Student: The target is the hepatic lectin-like protein of Leptotrombidium deliense.

Target sequence: MTTFKNRIKICSSLNAFVLMIDTEFENAFIRENFVGKYWLGALRYPESHNFMKINKSEYVRFTNWRKGEPNNYLQNEYCIETEKGEWNDLSCYEKRFGICEKPIGIGVTVWTEWRISNC

Starting nanobody: QVQLQESGGGLVQAGGSLRLSCAASGNISSISLMGWYRQAPGKERELVAGITSSGRTFYADSVKGRFTISRDNAKNTVYLQMNSLKPEDTAVYYCAVIALVSPASGTFSTYWGQGTQVTVSS

Predicted structure:
């Protein structure tokens, strides 16, 4: 488990990005195959209601928020986690699992769970 | 490597039906998800339907009640039955598969078909 910043570093060292879920197809894949709480590759700025994808200058369009989320608890929740396909906003300084995604060639993307020892 | 072979596209009149097929082959340990995306000219690619290995299905709102997704796990093949077709269903349809390709590392890969044209005339 790592902070969001450290997850970005891990994925970058592999020439990859932190997982971002853009469709219900991808969300179903994560729900079916990954137990635990995982970072998503998006941030919001303070006082913004909209999340921006970190690997592109695009707003997040597809979402699957857990009931009552995002709630910006303590007004310091700028990151997103997913658990069983349900999304929650949280502090980027929490520790969570992560998945790196890497486009390789035409029409192929690799998803890899990285087991992280605490650094 | 995993190869996807799509078939079943073509020209059909409004109100008609088509059945798309996509067979996955190659070095596959297991297939987690299979599904269909489509892209009309000048539009972004959009999810049409998906099906999990356990048989759970999901559909875009625009196709619910008209399209049915199914899979044959023995043949590693996904089907899309498209009924009551409308001109707005005209697009290139792409098969998508997420497969476990390295069980030891827990690595999954997404594969895309070449696309098959579906044209619905009014």

Tutor: Every structure and change in binding here is a computational prediction, unconfirmed by measurement.

Student: Numbering sequentially along each chain, the first nanobody mutant changes isoleucine 98 to leucine, glycine 106 to arginine and threonine 107 to asparagine, all in CDR3. What happens?

Tutor: It is predicted to bind far worse than the starting design, our reference. Originally, Ile98 nestles against the target's Phe25, Phe29 and Trp111, while Gly106 and Thr107 only graze a target strand. The mutant cannot be placed reliably, and no single mutation can be blamed.

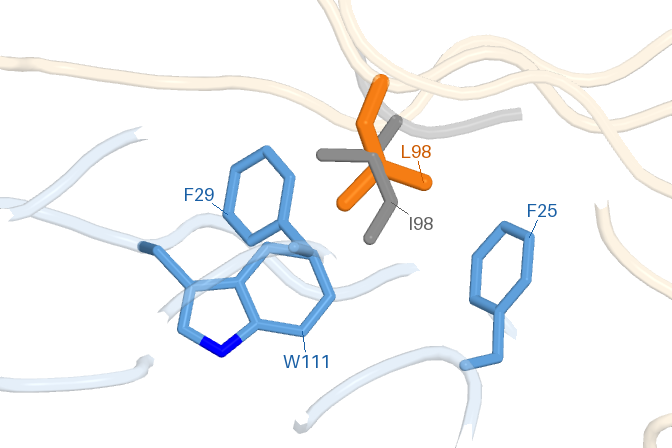
Isoleucine 98 to leucine, with the old side chain gray, the new one orange, and target Phe25, Phe29 and Trp111 blue. Each close-up shows one of several predicted models, with close polar atoms joined by dashes; the text counts only contacts that most of the models share.

Student: What about serine 54 to arginine in CDR2, with isoleucine 98 to phenylalanine?

Tutor: This pair is also predicted to bind far worse, with no dependable bound structure. Ser54 hardly reaches target Glu32. Phenylalanine keeps position 98 hydrophobic but might crowd the target's aromatic rings, though the arginine could also be responsible.

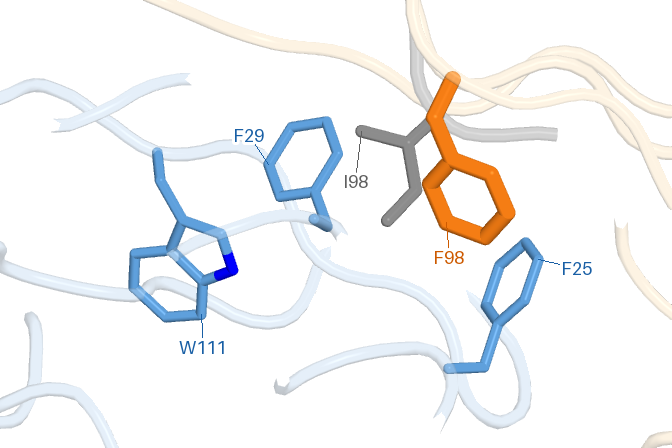
Isoleucine 98 to phenylalanine, beside target Phe25, Phe29 and Trp111.

Student: And glycine 50 to isoleucine with phenylalanine 58 to arginine, both in CDR2?

Tutor: Predicted binding is far worse. In the reference, Gly50 skims target Phe25, and Phe58 lies against Glu24, Phe25 and Ala28 on the target helix. Added bulk and charge may disturb that fit, but the new contacts are uncertain.

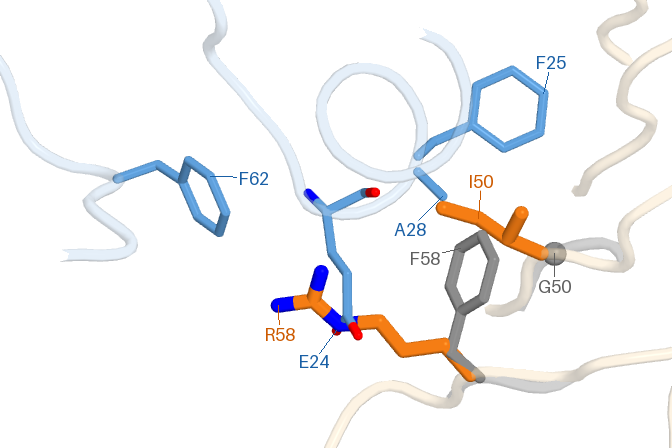
Phenylalanine 58 to arginine and glycine 50 to isoleucine, overlaid on the reference pose near target Glu24, Phe25 and Ala28.

Student: Suppose we change glycine 35 to arginine in CDR1, phenylalanine 58 to isoleucine, and alanine 96 to proline in CDR3?

Tutor: That mutant is predicted to bind far worse and has no trustworthy placement. All three original residues border target Phe25, Gly35 only lightly. Crowding, loss of the aromatic ring or backbone strain from proline could each contribute.

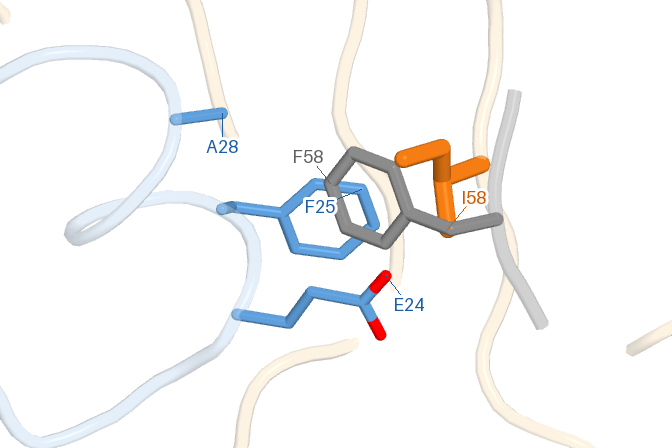
Phenylalanine 58 to isoleucine, beside target Glu24, Phe25 and Ala28.

Student: How about threonine 52 to alanine in CDR2 and phenylalanine 108 to threonine in CDR3?

Tutor: Again, far worse binding is predicted. Thr52 normally rests against target Glu32. Phe108 contacts the target's Phe29, Asn33 and Phe34 and pairs its backbone with that of Trp111. Smaller side chains plausibly sacrifice packing, although the mutant's arrangement is unresolved.

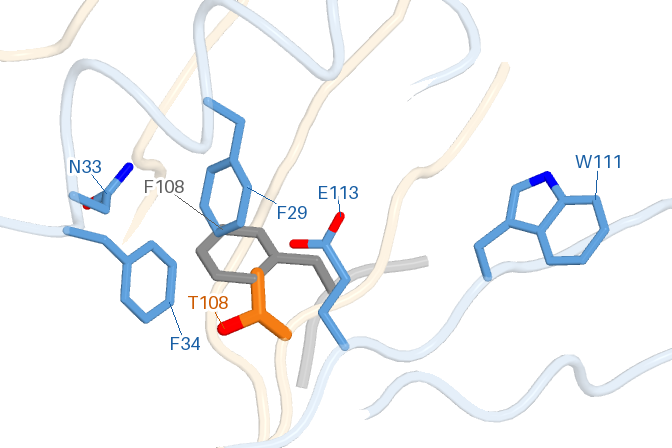
Phenylalanine 108 to threonine, near target Phe29, Asn33, Phe34 and Trp111.

Student: What do glycine 50 to proline and phenylalanine 58 to leucine do?

Tutor: The mutant is predicted to bind far worse, so the start remains our reference. Proline constrains the backbone beside target Phe25, and leucine replaces the ring lying along the helix. Without a credible complex, either explanation is tentative.

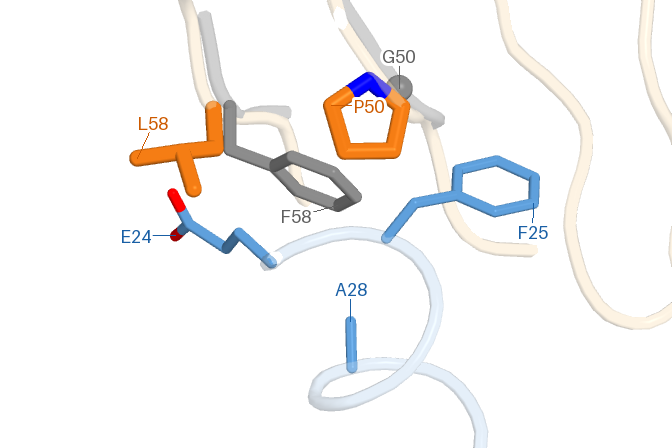
Phenylalanine 58 to leucine and glycine 50 to proline, overlaid on the reference pose near target Glu24, Phe25 and Ala28.

Student: And alanine 96 to serine with threonine 110 to serine, in CDR3?

Tutor: This one is predicted to bind better and becomes the reference. Ser96 touches target Phe25 less than alanine does. Ser110 retains threonine's backbone pairing with target Thr109, adds hydrogen bonds to the backbone of Gly107 and Thr109, and meets Trp111. The binder's Ser109 also gains a bond to Thr109's backbone. Closer strand pairing may explain the gain, but neither mutation is tested alone.

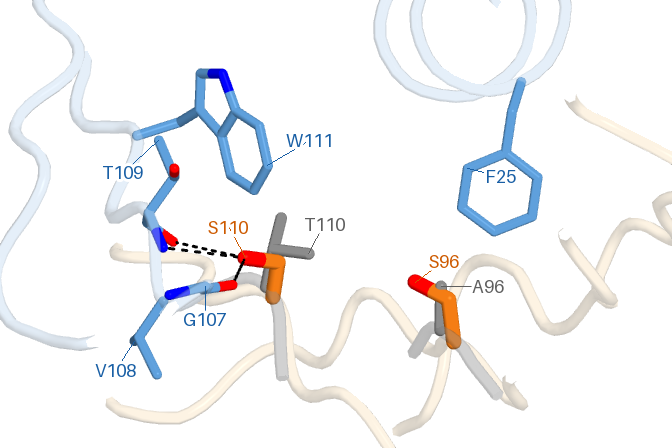
Threonine 110 to serine and alanine 96 to serine, with target Phe25, Gly107, Thr109 and Trp111.

Student: What follows from leucine 33 to threonine in CDR1?

Tutor: Better binding is predicted, and Thr33 joins the reference. Leucine contacts target Phe25, Ala28 and Phe29, whereas threonine keeps only Phe25. Perhaps leucine fits awkwardly against the helix; the contacts alone do not explain the improvement.

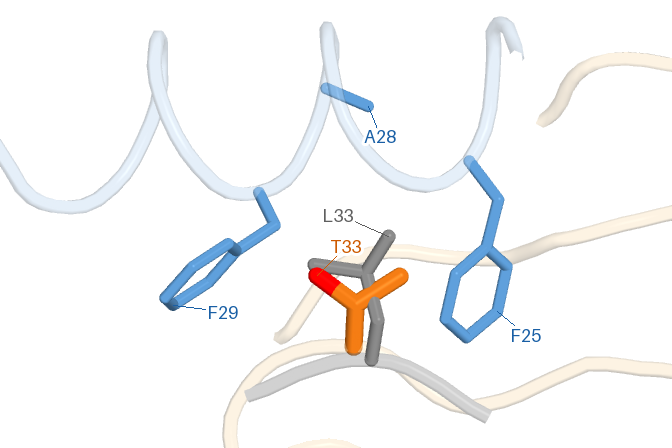
Leucine 33 to threonine, facing target Phe25, Ala28 and Phe29.

Student: What about threonine 107 to isoleucine?

Tutor: It is predicted to bind about equally well, so Thr107 stays. Its hydrogen bond to target Thr112 disappears, and isoleucine merely brushes Val110, Trp111 and Thr112. That bond appears dispensable.

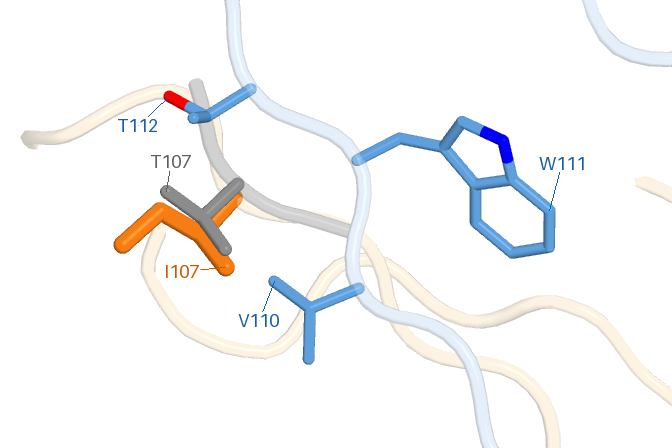
Threonine 107 to isoleucine, alongside target Val110, Trp111 and Thr112.

Student: And phenylalanine 108 to glutamine?

Tutor: That mutant is predicted to bind worse and is set aside. Glutamine preserves the backbone pairing with target Trp111 and the contact with Phe29, and hydrogen-bonds to Asn33, but loses packing against Asn33 and Phe34. A polar bond apparently cannot replace the ring in this largely aromatic patch.

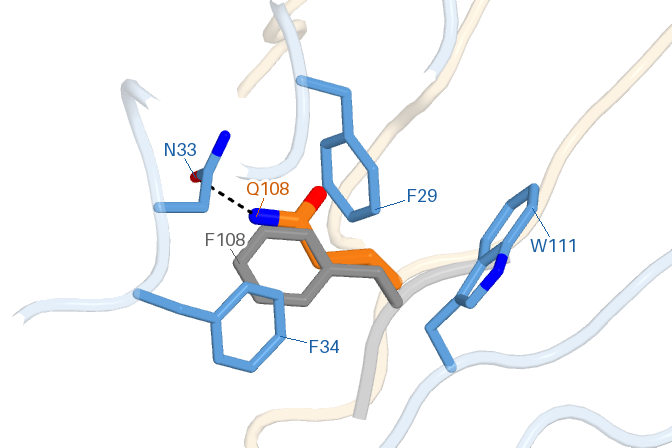
Phenylalanine 108 to glutamine, among target Phe29, Asn33, Phe34 and Trp111.

Student: How does glycine 35 to glutamate fare?

Tutor: It is predicted to bind far worse, so glycine stays. Glutamate presses against target Phe25, which glycine scarcely reaches. Framework Tyr37 loses its hydrogen bond to target Thr23 and its contact with Phe25, while framework Leu47 loses target Glu24. CDR3 gains contacts with the target's Trp111 and Glu113, but forcing a charged group against a hydrophobic ring probably costs more.

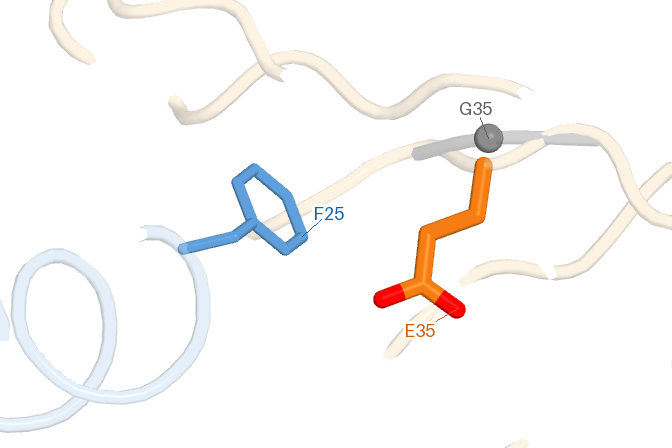
Glycine 35 to glutamate beside target Phe25, with the old binder overlaid on the new pose.

Student: What happens with threonine 33 to isoleucine?

Tutor: Predicted binding is essentially unchanged, and the reference stands. Isoleucine keeps target Phe25 and adds Ala28, while binder Ser96 settles against Phe25. Threonine's hydroxyl therefore seems unnecessary. Since isoleucine is as large as leucine, shape may matter more here than size.

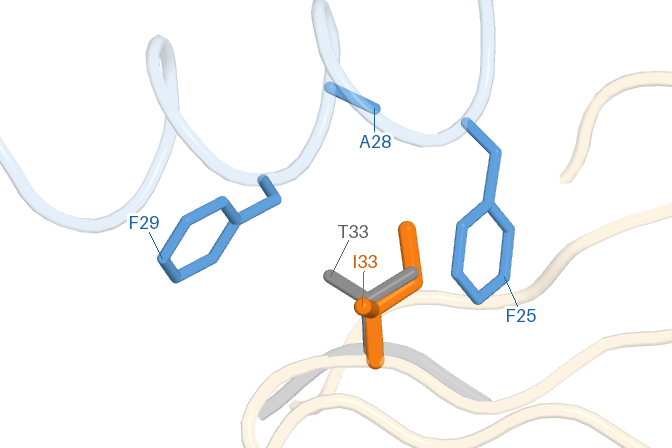
Threonine 33 to isoleucine, facing target Phe25, Ala28 and Phe29.

Student: And threonine 33 to serine, serine 54 to glycine and phenylalanine 58 to methionine together?

Tutor: This mutant is predicted to bind about the same, so none carries forward. Ser33 still meets target Phe25, and Gly54 uses its backbone to keep a hydrogen bond to target Glu32. Met58 retains the target's Glu24 and Phe25 but loses Ala28.

Elsewhere, binder Arg56 gains a salt bridge to target Glu24, and Phe108 reaches target Trp111. Tyr37, however, parts from target Thr23 and Phe25, and Leu47 from Glu24. Gains and losses may cancel.

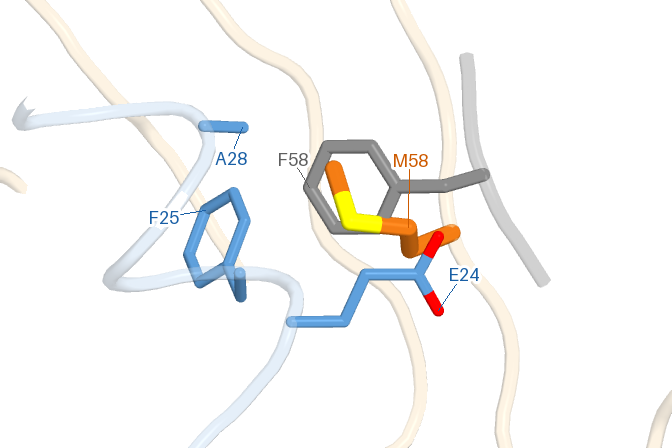
Phenylalanine 58 to methionine, beside target Glu24, Phe25 and Ala28.

Student: What about serine 32 to methionine in CDR1, threonine 33 to valine and glycine 106 to arginine?

Tutor: The combination is predicted to bind better and becomes the reference. Met32 keeps target Phe29 and trades serine's hydrogen bond to Asn33 for packing, while Val33 keeps target Phe25. Unlike the glancing glycine, Arg106 forms a salt bridge and backbone pairing with target Glu113, and bonds to Asn33's backbone. Binder Phe108 loses its Asn33 contact.

Bridging the target's helix and strand may help, but arginine's contribution is not isolated, and it also appears in the first mutant, with its far worse prediction.

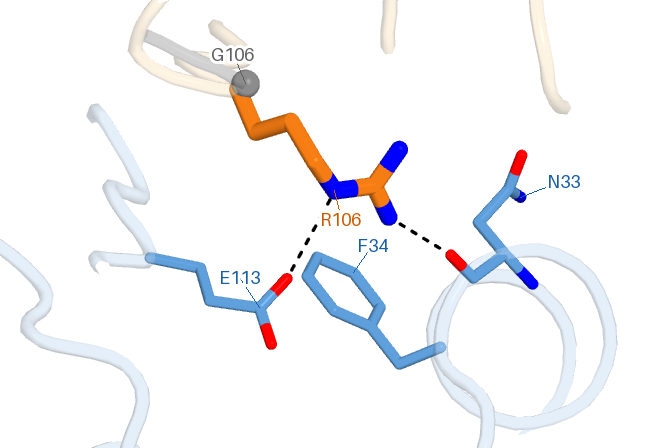
Glycine 106 to arginine, with target Asn33, Phe34 and Glu113.

Student: And isoleucine 98 to tyrosine?

Tutor: Tyrosine is predicted to bind worse here, so isoleucine stays. The new ring keeps target Phe29 but loses Phe25 and Trp111, and the binder shifts. Its Val33 gains Phe29, Tyr37 switches its hydrogen bonding from target Thr23 to Glu24, and Met32 and Arg106 lose target Asn33. The larger, more polar side chain probably fits poorly among these aromatics.

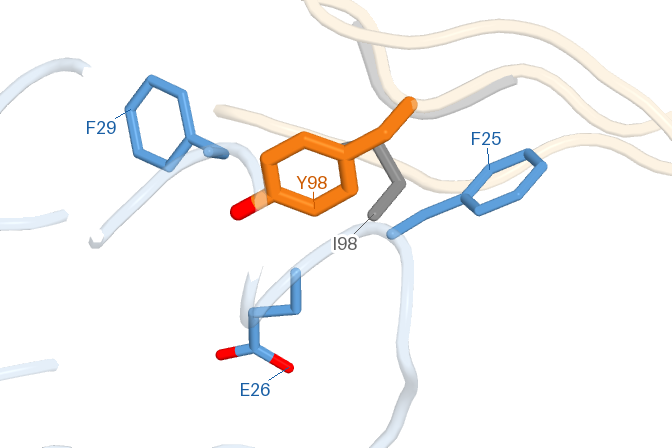
Isoleucine 98 to tyrosine near target Phe25, Glu26 and Phe29, with the old binder overlaid on the new pose.

Student: Which design is best overall?

Tutor: The one carrying Met32, Val33, Ser96, Arg106 and Ser110. It is predicted to bind far better than the start, with a confidently modelled interface.

Final sequence: QVQLQESGGGLVQAGGSLRLSCAASGNISSIMVMGWYRQAPGKERELVAGITSSGRTFYADSVKGRFTISRDNAKNTVYLQMNSLKPEDTAVYYCSVIALVSPASRTFSSYWGQGTQVTVSS

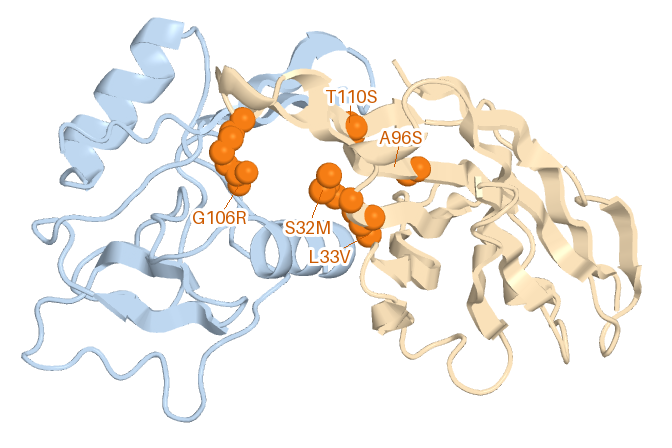
The final complex, with the target pale blue, the binder pale orange and side chains differing from the start as orange spheres.

Student: So what does this target want from a binder?

Tutor: The predictions favor well-fitted hydrophobic cover for the target's Phe25, Phe29, Phe34 and Trp111, supplied by binder Ile98, Phe108 and Phe58, with framework Tyr37 and Leu47 alongside. Methionine at 58 is tolerated in one combination. Position 33 suits a side chain branched near the backbone, such as threonine, isoleucine or valine, though serine also passes in combination.

Around that core, they favor CDR3 backbone pairing with target Thr109, Trp111 and Glu113. Small, polar Ser110 is favored together with Ser96, and positively charged Arg106 together with Met32 and Val33. They argue against tyrosine at 98, polar replacements for Phe108, and large charged residues in place of Gly35.